Editing an antibody Fv against a fibronectin type III domain-containing protein

The target is a fibronectin type III domain-containing protein from Microbacteriaceae.

Target sequence: MGLTAETGGGSGEVLLRWTQNPEPDVVSYIVLRATTPGGSLTQIGTVSRLEVTQFQYVPFVDSQATVAYYRVRAVDSAGQEGPKSTEVCGAAPGFSC

Starting Fv, numbered sequentially along each chain: VH: EVQLVQSGAEVKKPGESLKISCKGSGYWFTYYLISWVRQMPGKGLEWMGFIFPEESVTNYAPSFQGQVTISADKSISTAYLQWSSLKASDTAMYYCARQASGNSGNGLDSWGQGTLVTVSS VL: DIQMTQSPSSLSASVGDRVTITCRASQSILSELAWYQQKPGKAPKLLIYAASSLESGVPSRFSGSGSGTDFTLTISSLQPEDFATYYCQQGFLTPLTFGQGTKVEIK

Here is the predicted structure of the unmutated complex.
């Protein structure tokens, strides 16, 4: 997956990016967030099929963060969810991991 | 605040070239798609294509493929729409719009003010 | 290509009326539908994203519903500033496509 997180330009922003899965049947991604390392994950959004089919790197903006811990999982055309990525820490402007 | 500011109105003759611009500010330009949308006089909205500036990846609607060029210059946060040879049928309003991918929406959430292009002999 | 068909093409209504506009996709787009408002001489404005999520700053009288192929924009009590043209748009697959628009006029 290659999940990375960068501090965004606006308040509360963490900019996520990962490498698209090579499998042709991946149709979306689920973005997960925890507030502590290894903590309970909440789904904070999905990446649409449009973005999955067009790009090598998949972008996602979390606009409601301070310090957060992210994972991503792929979803196939049958609705099956893949394994969670490794955890990545991201921090909004004014915060640090 | 997110802003998209387009270049000014253009009056052209058939056969002339044109490049119009869309400058983004208030956000990380390369993390979002920029779409171009045509609106012919009295008509609805038509999606022309987009660019993902981070990768310079473009996608065109079939009716616009080969008719226009979409490009971007990341260093100045600007997207472009370009014709090599204008036709009278290119007379329209042209909008640029940003598409977010994130937990605050995936629609065309910020639009430029539009660029009116008039092509007449 | 995914075709988006709006209904009606136009309507006349009075201030205070409940207005319903529908949008049908030629194939499932899950919930990847947006609604826009456009007033004459102005750029479109995003109202609803992800079929039912209200964009920041949009009045709560606007709501969206639906998934799959059938979607609805509702204005619960029409206000003078709501007379405009409304467009749906799918964001599921390229080419992105808009409905033909619904013009809401004062009665």
């Amino acid at each position: 997956m290659g999940l990375t997180a960068e501090t965004g330009g606006g308040s509360g922003e963490v900019l996520l990016r990962w490498t698209q899965n090579p499998e042709p049947d991946v149709v979306s991604y689920i973005v997960l967030r925890a507030t502590t390392p290894g903590g309970s994950l909440t789904q904070i959004g999905t990446v649409s099929r449009l973005e999955v089919t067009q790009f090598q790197y998949v972008p996602f903006v979390d606009s409601q963060a301070t310090v957060a811990y992210y994972r991503v999982r792929a979803v196939d055309s049958a609705g099956q969810e893949g394994p969670k990525s490794t955890e990545v820490c991201g921090a909004a402007p004014g915060f640090s991991c | 605040e997110v802003q998209l500011v387009q270049s000014g109105a253009e009056v052209k003759k058939p056969g002339e070239s044109l490049k119009i611009s869309c400058k983004g500010s208030g956000y990380w330009f390369t993390y979002y798609l920029i779409s171009w949308v045509r609106q012919m006089p009295g008509k609805g909205l038509e999606w022309m294509g987009f660019i993902f500036p981070e990768e310079s990846v473009t996608n065109y609607a079939p009716s616009f493929q080969g008719q226009v060029t979409i490009s971007a210059d990341k260093s100045i946060s600007t997207a472009y729409l370009q014709w090599s040879s204008l036709k009278a049928s290119d007379t329209a309003m042209y909008y640029c719009a940003r598409q977010a991918s994130g937990n605050s929406g995936n629609g065309l959430d910020s639009w430029g003010q539009g660029t009116l292009v008039t092509v007449s002999s | 290509d995914i075709q988006m068909t709006q209904s009606p093409s136009s309507l006349s209504a009075s201030v205070g009326d409940r207005v319903t506009i529908t949008c049908r996709a030629s194939q499932s787009i899950l919930s990847e539908l947006a609604w826009y408002q456009q007033k004459p001489g102005k750029a479109p404005k995003l109202l609803i994203y992800a079929a039912s999520s209200l964009e920041s700053g949009v009045p709560s009288r606007f709501s969206g519903s639906g998934s799959g192929t059938d979607f609805t924009l509702t204005i619960s009590s029409l206000q003078p500033e709501d007379f405009a043209t409304y467009y749906c748009q799918q964001g599921f697959l390229t080419p992105l496509t808009f409905g033909q628009g619904t013009k809401v006029e004062i009665k």

All structures and binding effects described here are computed predictions, not laboratory measurements.

VL Leu93, in CDR-L3, only grazes target Arg49. What follows when VL L93G removes its side chain?

Result: The edit is predicted to be tolerated, with no real change, and the starting design remains the current lead. VL Gly93 brushes target Arg49 and Leu50, and VH Tyr31 gains a hydrogen bond to target Arg17. The leucine seems to contribute little in this pose.

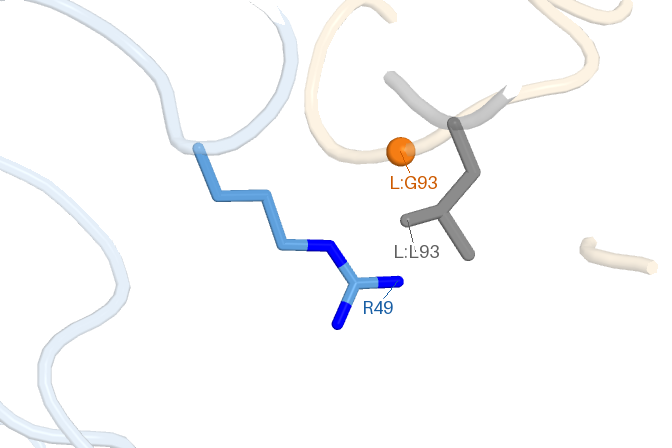
VL L93G near target Arg49, with the old side chain gray, the new residue orange and the target blue. Dashes in these pictures mark polar contacts in a single prediction; only those that persist from model to model count as bonds in the text.

VH Ser101, in CDR-H3, hydrogen-bonds to the backbone of target Pro59 and pairs backbone to backbone with target Val61. How does VH S101K fare?

Result: It is computed to be neutral and is not kept. The lysine retains the backbone pairing and trades the other bond for a salt bridge with target Glu51. Gain and loss may roughly cancel.

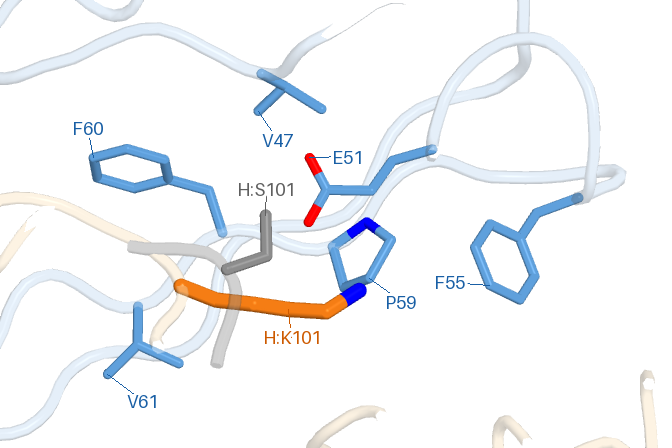
VH S101K with target Glu51, Pro59 and Val61.

VH Leu33, in CDR-H1, makes slight contact with target Leu50. What does VH L33P do?

Result: This edit is predicted to destabilize the complex and is dropped. No reliable binding geometry emerges, so contacts cannot explain the loss. Proline restricts the backbone and may distort the base of the loop.

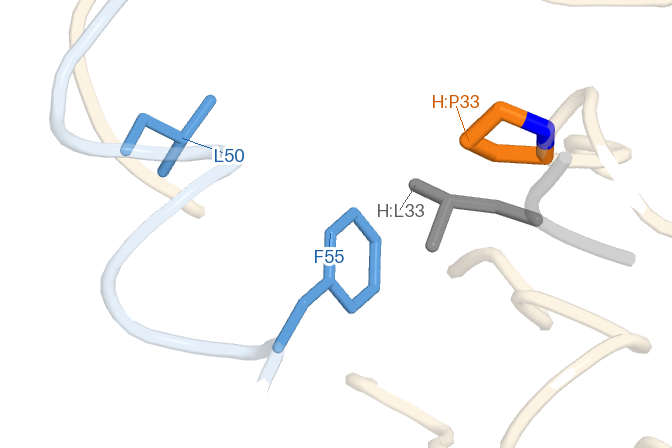
VH L33P with target Leu50 and Phe55.

Next door, VH Tyr32 rests against target Val61. What is the effect of a larger ring, VH Y32W?

Result: The variant is inferior by the score, and the current lead stands. Its placement on the target is uncertain, though the indole may be too bulky for the space tyrosine fills.

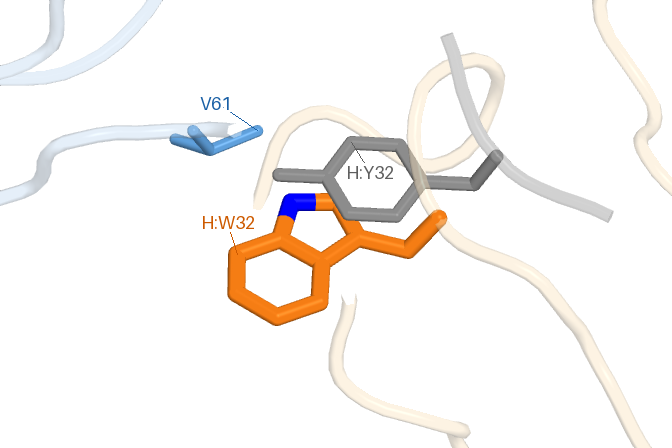
VH Y32W with target Val61.

VH L33A/S101I shortens the leucine beside target Leu50 and replaces the serine bonded to target Pro59 and Val61. How does the pair compare?

Result: It is computed to be unfavorable, and neither edit is kept. There is no dependable model of this complex, and the loss cannot be assigned to either edit alone.

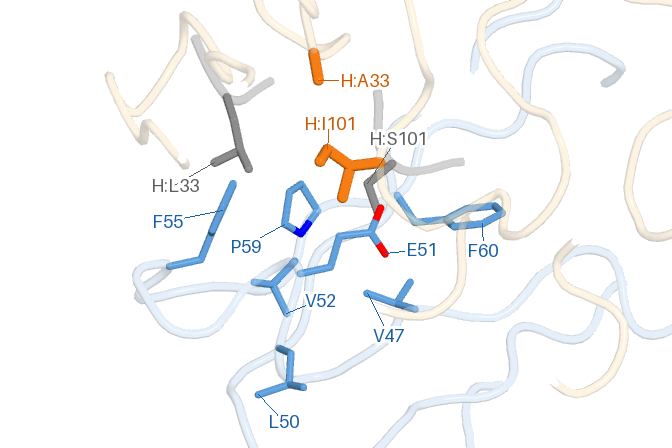
VH L33A/S101I with target Leu50, Phe55 and Pro59.

VH Ser101 therefore still bonds to the backbone of target Pro59 and Val61. What happens with an aromatic residue there, VH S101Y?

Result: The edit is predicted to stabilize the complex, and this variant becomes the current lead. The tyrosine keeps the backbone pairing and nestles against target Val47, Glu51, Val52 and Pro59. The Fv shifts, bringing VH Glu55 against target Phe55, VH Val57 against target Gln54 and VL Leu93 against target Leu50. The broad ring probably covers this largely nonpolar patch better than serine or lysine can.

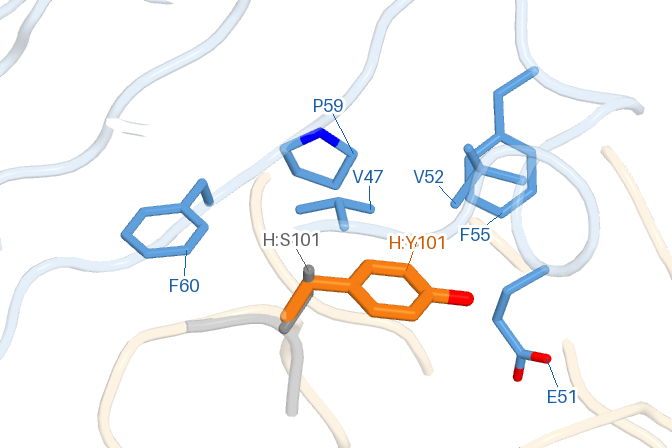
VH S101Y with target Val47, Glu51, Val52 and Pro59.

VH Phe50, in CDR-H2, now lies against target Phe55. What comes of adding a hydroxyl through VH F50Y?

Result: The variant is level with the current lead by the score and is not adopted. The ring contact persists, and VH Tyr101 gains a hydrogen bond to the backbone of target Glu51. The added hydroxyl finds no target partner, which may explain the tie.

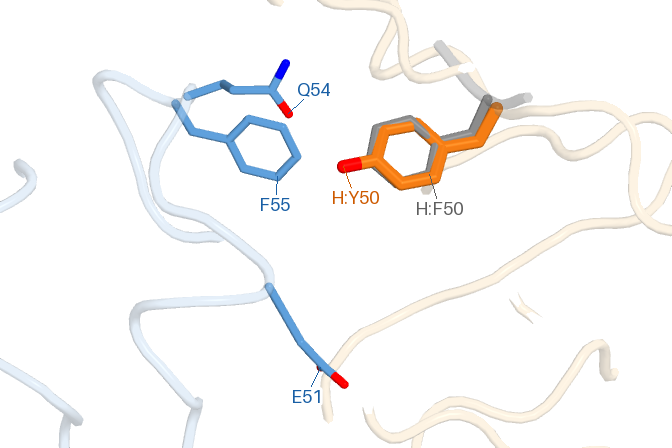
VH F50Y with target Glu51, Gln54 and Phe55.

In the same loop, VH Phe52 contacts target Phe55 and Pro59. How does the same substitution, VH F52Y, fare here?

Result: It is predicted to be advantageous and joins VH S101Y in the current lead. Both ring contacts remain, and a hydrogen bond forms to the backbone of target Tyr57. This ring appears well placed to offer a hydroxyl to the target strand without sacrificing packing.

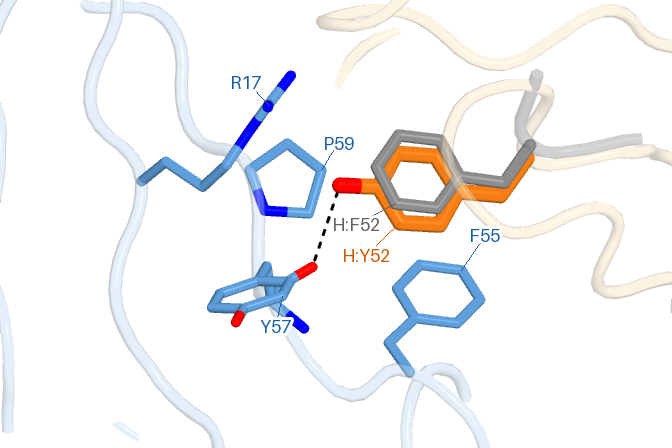
VH F52Y with target Phe55, Tyr57 and Pro59.

VL Glu32, in CDR-L1, has no consistent contact with the target. What does VL E32F change?

Result: The edit is computed to be strongly unfavorable and is discarded. The phenylalanine meets target Ser28, Thr46, Val47 and Ser48, and the Fv moves. VH Trp28 gains contacts with target Thr7 and Glu13, and VH Tyr101 with target Phe60. However, VH Tyr52 loses its bond to target Tyr57, while target Arg17 loses its packing with VH Tyr31 and its salt bridge with VH Glu54. The new patch seems to draw the Fv away from more valuable interactions.

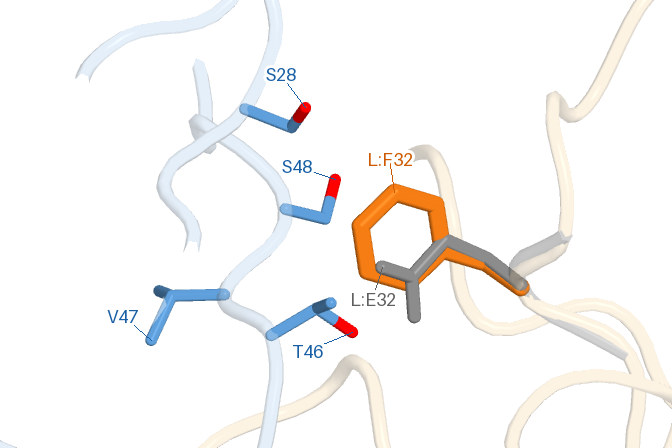
VL E32F with target Ser28, Thr46, Val47 and Ser48, the old binder overlaid on the new pose.

In CDR-H3, VH Gly102 skims target Phe60 and Val61, and VH Ser104 just reaches target Ser63. What if VH G102A/S104T adds a methyl group to each?

Result: Together they are predicted to be very damaging and are not kept. No trustworthy pose is available to show why. Either edit might disturb the loop shape that pairs with the target backbone.

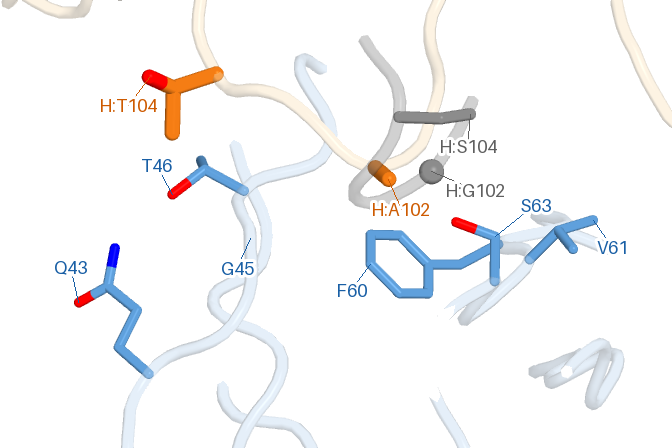
VH G102A/S104T with target Phe60, Val61 and Ser63.

VH Gly26, in CDR-H1, makes no lasting target contact, whereas VH Glu54, in CDR-H2, lies against target Arg17 in a salt bridge. How does VH G26S/E54Y compare?

Result: The variant is superior by the score, and both edits enter the current lead. VH Ser26 still has no steady contact, while VH Tyr54 packs against target Arg17 and Tyr57. VH Glu55 also reaches target Tyr57, and new hydrogen bonds link VH Tyr52 to target Arg17 and VH Tyr101 to the backbone of target Glu51. An aromatic ring suits both arginine and tyrosine neighbors, a plausible source of the gain, but neither edit is tested alone.

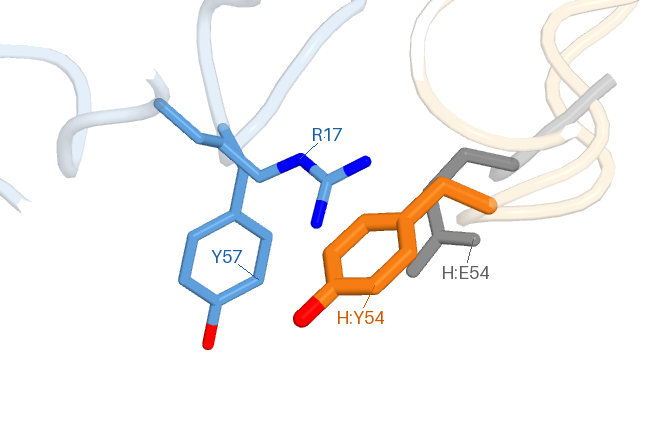
VH E54Y with target Arg17 and Tyr57.

VL Glu32 now sits near the like charge of target Glu51. What does VL E32F do in this setting?

Result: It is predicted to destabilize the complex greatly, so the glutamate stays. The ring finds the same patch as before, and the pose shifts again. VH Trp28 gains contacts with target Thr7, Gly9 and Glu13 but loses its hydrogen bond to the target Thr7 backbone, and VH Thr30 loses its bonds to target Arg17. These losses apparently outweigh any relief of repulsion.

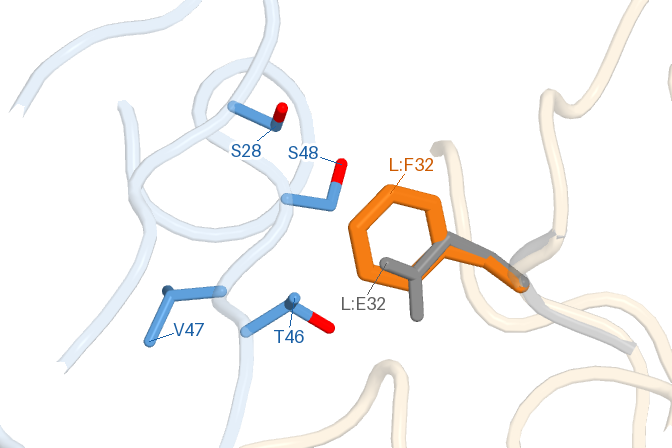
VL E32F with target Ser28, Thr46, Val47 and Ser48, the old binder superimposed on the new pose.

VH Thr30, in CDR-H1, hydrogen-bonds to target Arg17 through both backbone and side chain. What follows from a negative charge here, VH T30D?

Result: The variant is far inferior by the score and is set aside. The aspartate makes no stable target contact. Hydrogen bonds from VH Trp28 to target Thr7 and from VH Tyr52 to target Arg17 also vanish, as does the packing of VH Tyr31 against target Glu6. Geometry seems to matter more here than complementary charge.

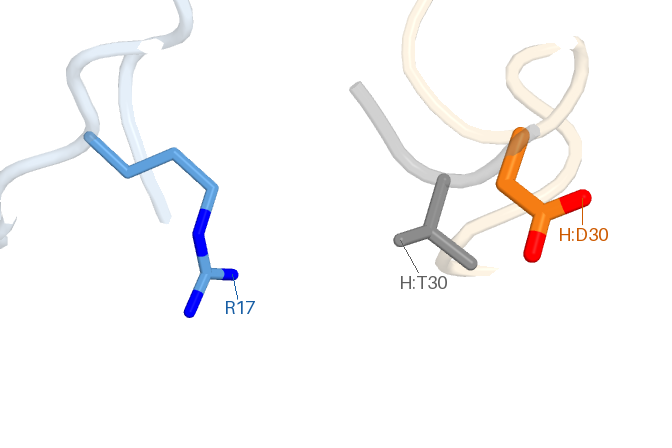
VH T30D with target Arg17.

In the current lead, VH Leu33 presses against target Phe55. How does VH L33W fare?

Result: Computed to be highly unfavorable, it is not carried forward. Its pose is unresolved, but tryptophan might crowd the binder rings already gathered around target Phe55. Every variant replacing this leucine falls behind, suggesting that its size and shape suit the site.

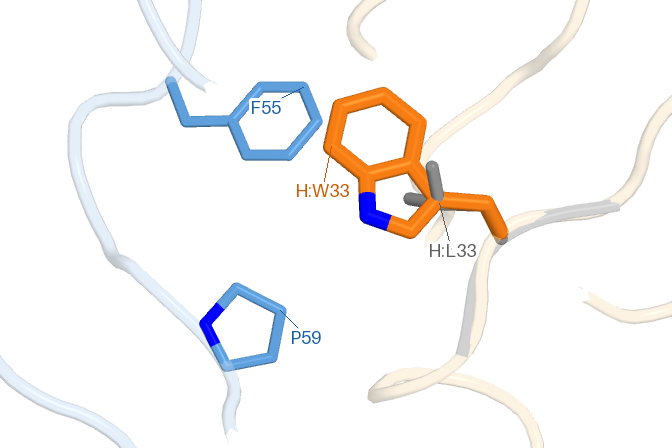
VH L33W with target Phe55 and Pro59, the variant overlaid on the earlier pose.

VH Asn103, in CDR-H3, pairs with the backbone of target Val61 and hydrogen-bonds to target Asp62 and Ser63. What does VH N103R do beside that aspartate?

Result: The edit is predicted to be severely damaging, and the current lead is unchanged. The new contacts cannot be modelled reliably. Arginine is probably too long to reproduce the close bonding of asparagine.

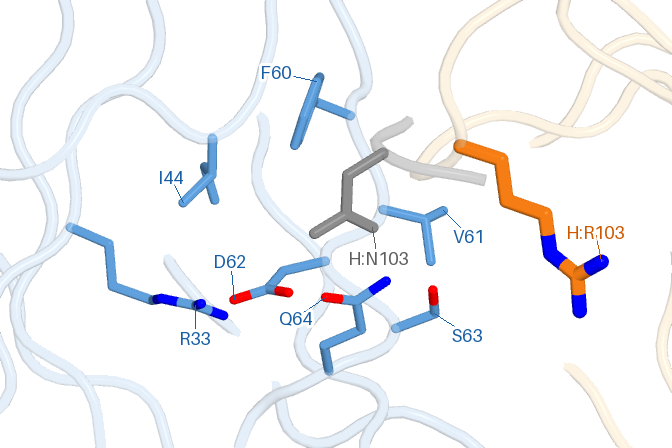
VH N103R with target Val61, Asp62 and Ser63, the variant overlaid on the earlier pose.

VH Tyr52 contacts target Phe55 and Pro59 and hydrogen-bonds to target Arg17 and the target Tyr57 backbone. What happens on reverting it with VH Y52F?

Result: The reversion is computed to be strongly unfavorable, so tyrosine stays. Phenylalanine preserves the packing but loses the hydrogen bonds. The penalty exceeds the earlier gain, perhaps because the hydroxyl now engages target Arg17 as well.

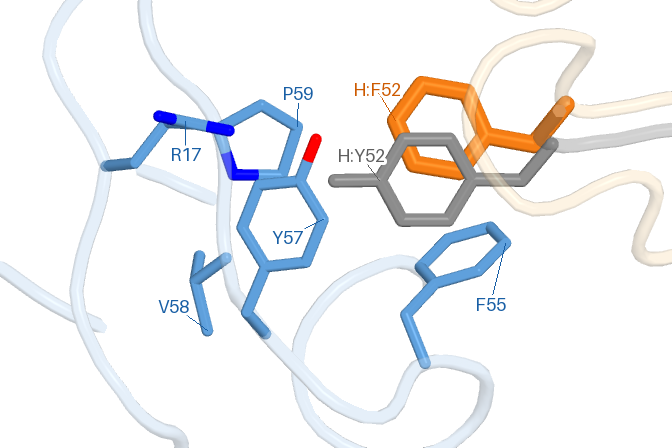
VH Y52F with target Arg17, Phe55, Tyr57 and Pro59.

The best design overall carries VH G26S/F52Y/E54Y/S101Y with VL unchanged, and it is far superior to the start by the score.

Final Fv: VH: EVQLVQSGAEVKKPGESLKISCKGSSYWFTYYLISWVRQMPGKGLEWMGFIYPYESVTNYAPSFQGQVTISADKSISTAYLQWSSLKASDTAMYYCARQAYGNSGNGLDSWGQGTLVTVSS VL: DIQMTQSPSSLSASVGDRVTITCRASQSILSELAWYQQKPGKAPKLLIYAASSLESGVPSRFSGSGSGTDFTLTISSLQPEDFATYYCQQGFLTPLTFGQGTKVEIK

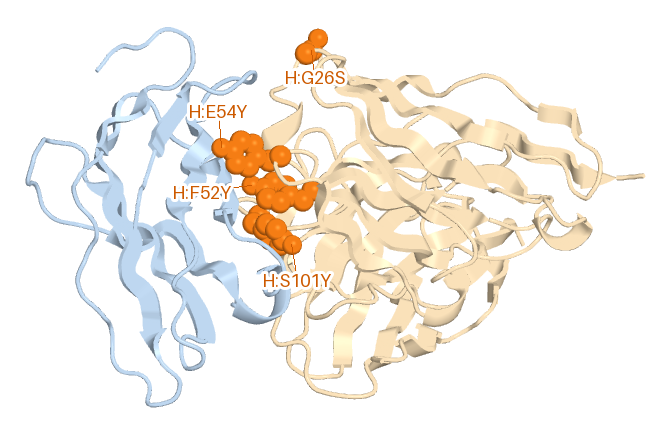
The final complex, with the target pale blue, the binder pale orange and side chains that differ from the start as orange spheres.

The predictions favor an interface carried mainly by VH. In CDR-H3, they favor VH Tyr101 covering the patch around target Val52 and Pro59, and the compact, polar VH Asn103 bonding to target Asp62 and Ser63, with both paired to the backbone of target Val61. Around target Arg17, they favor the hydroxyls of VH Thr30 and Tyr52, probably helped by an aromatic ring at VH position 54. VH Trp28, Tyr31 and Tyr32 supply further aromatic packing, and target Phe55 is well served by VH Leu33 and either phenylalanine or tyrosine at VH position 50.

The predictions disfavor tryptophan at VH position 32, replacing VH Leu33, enlarging VH Gly102 and Ser104 together, and phenylalanine at VL position 32. They also argue against trading the hydrogen bonds of VH Thr30 or Asn103 for a charge that merely looks complementary.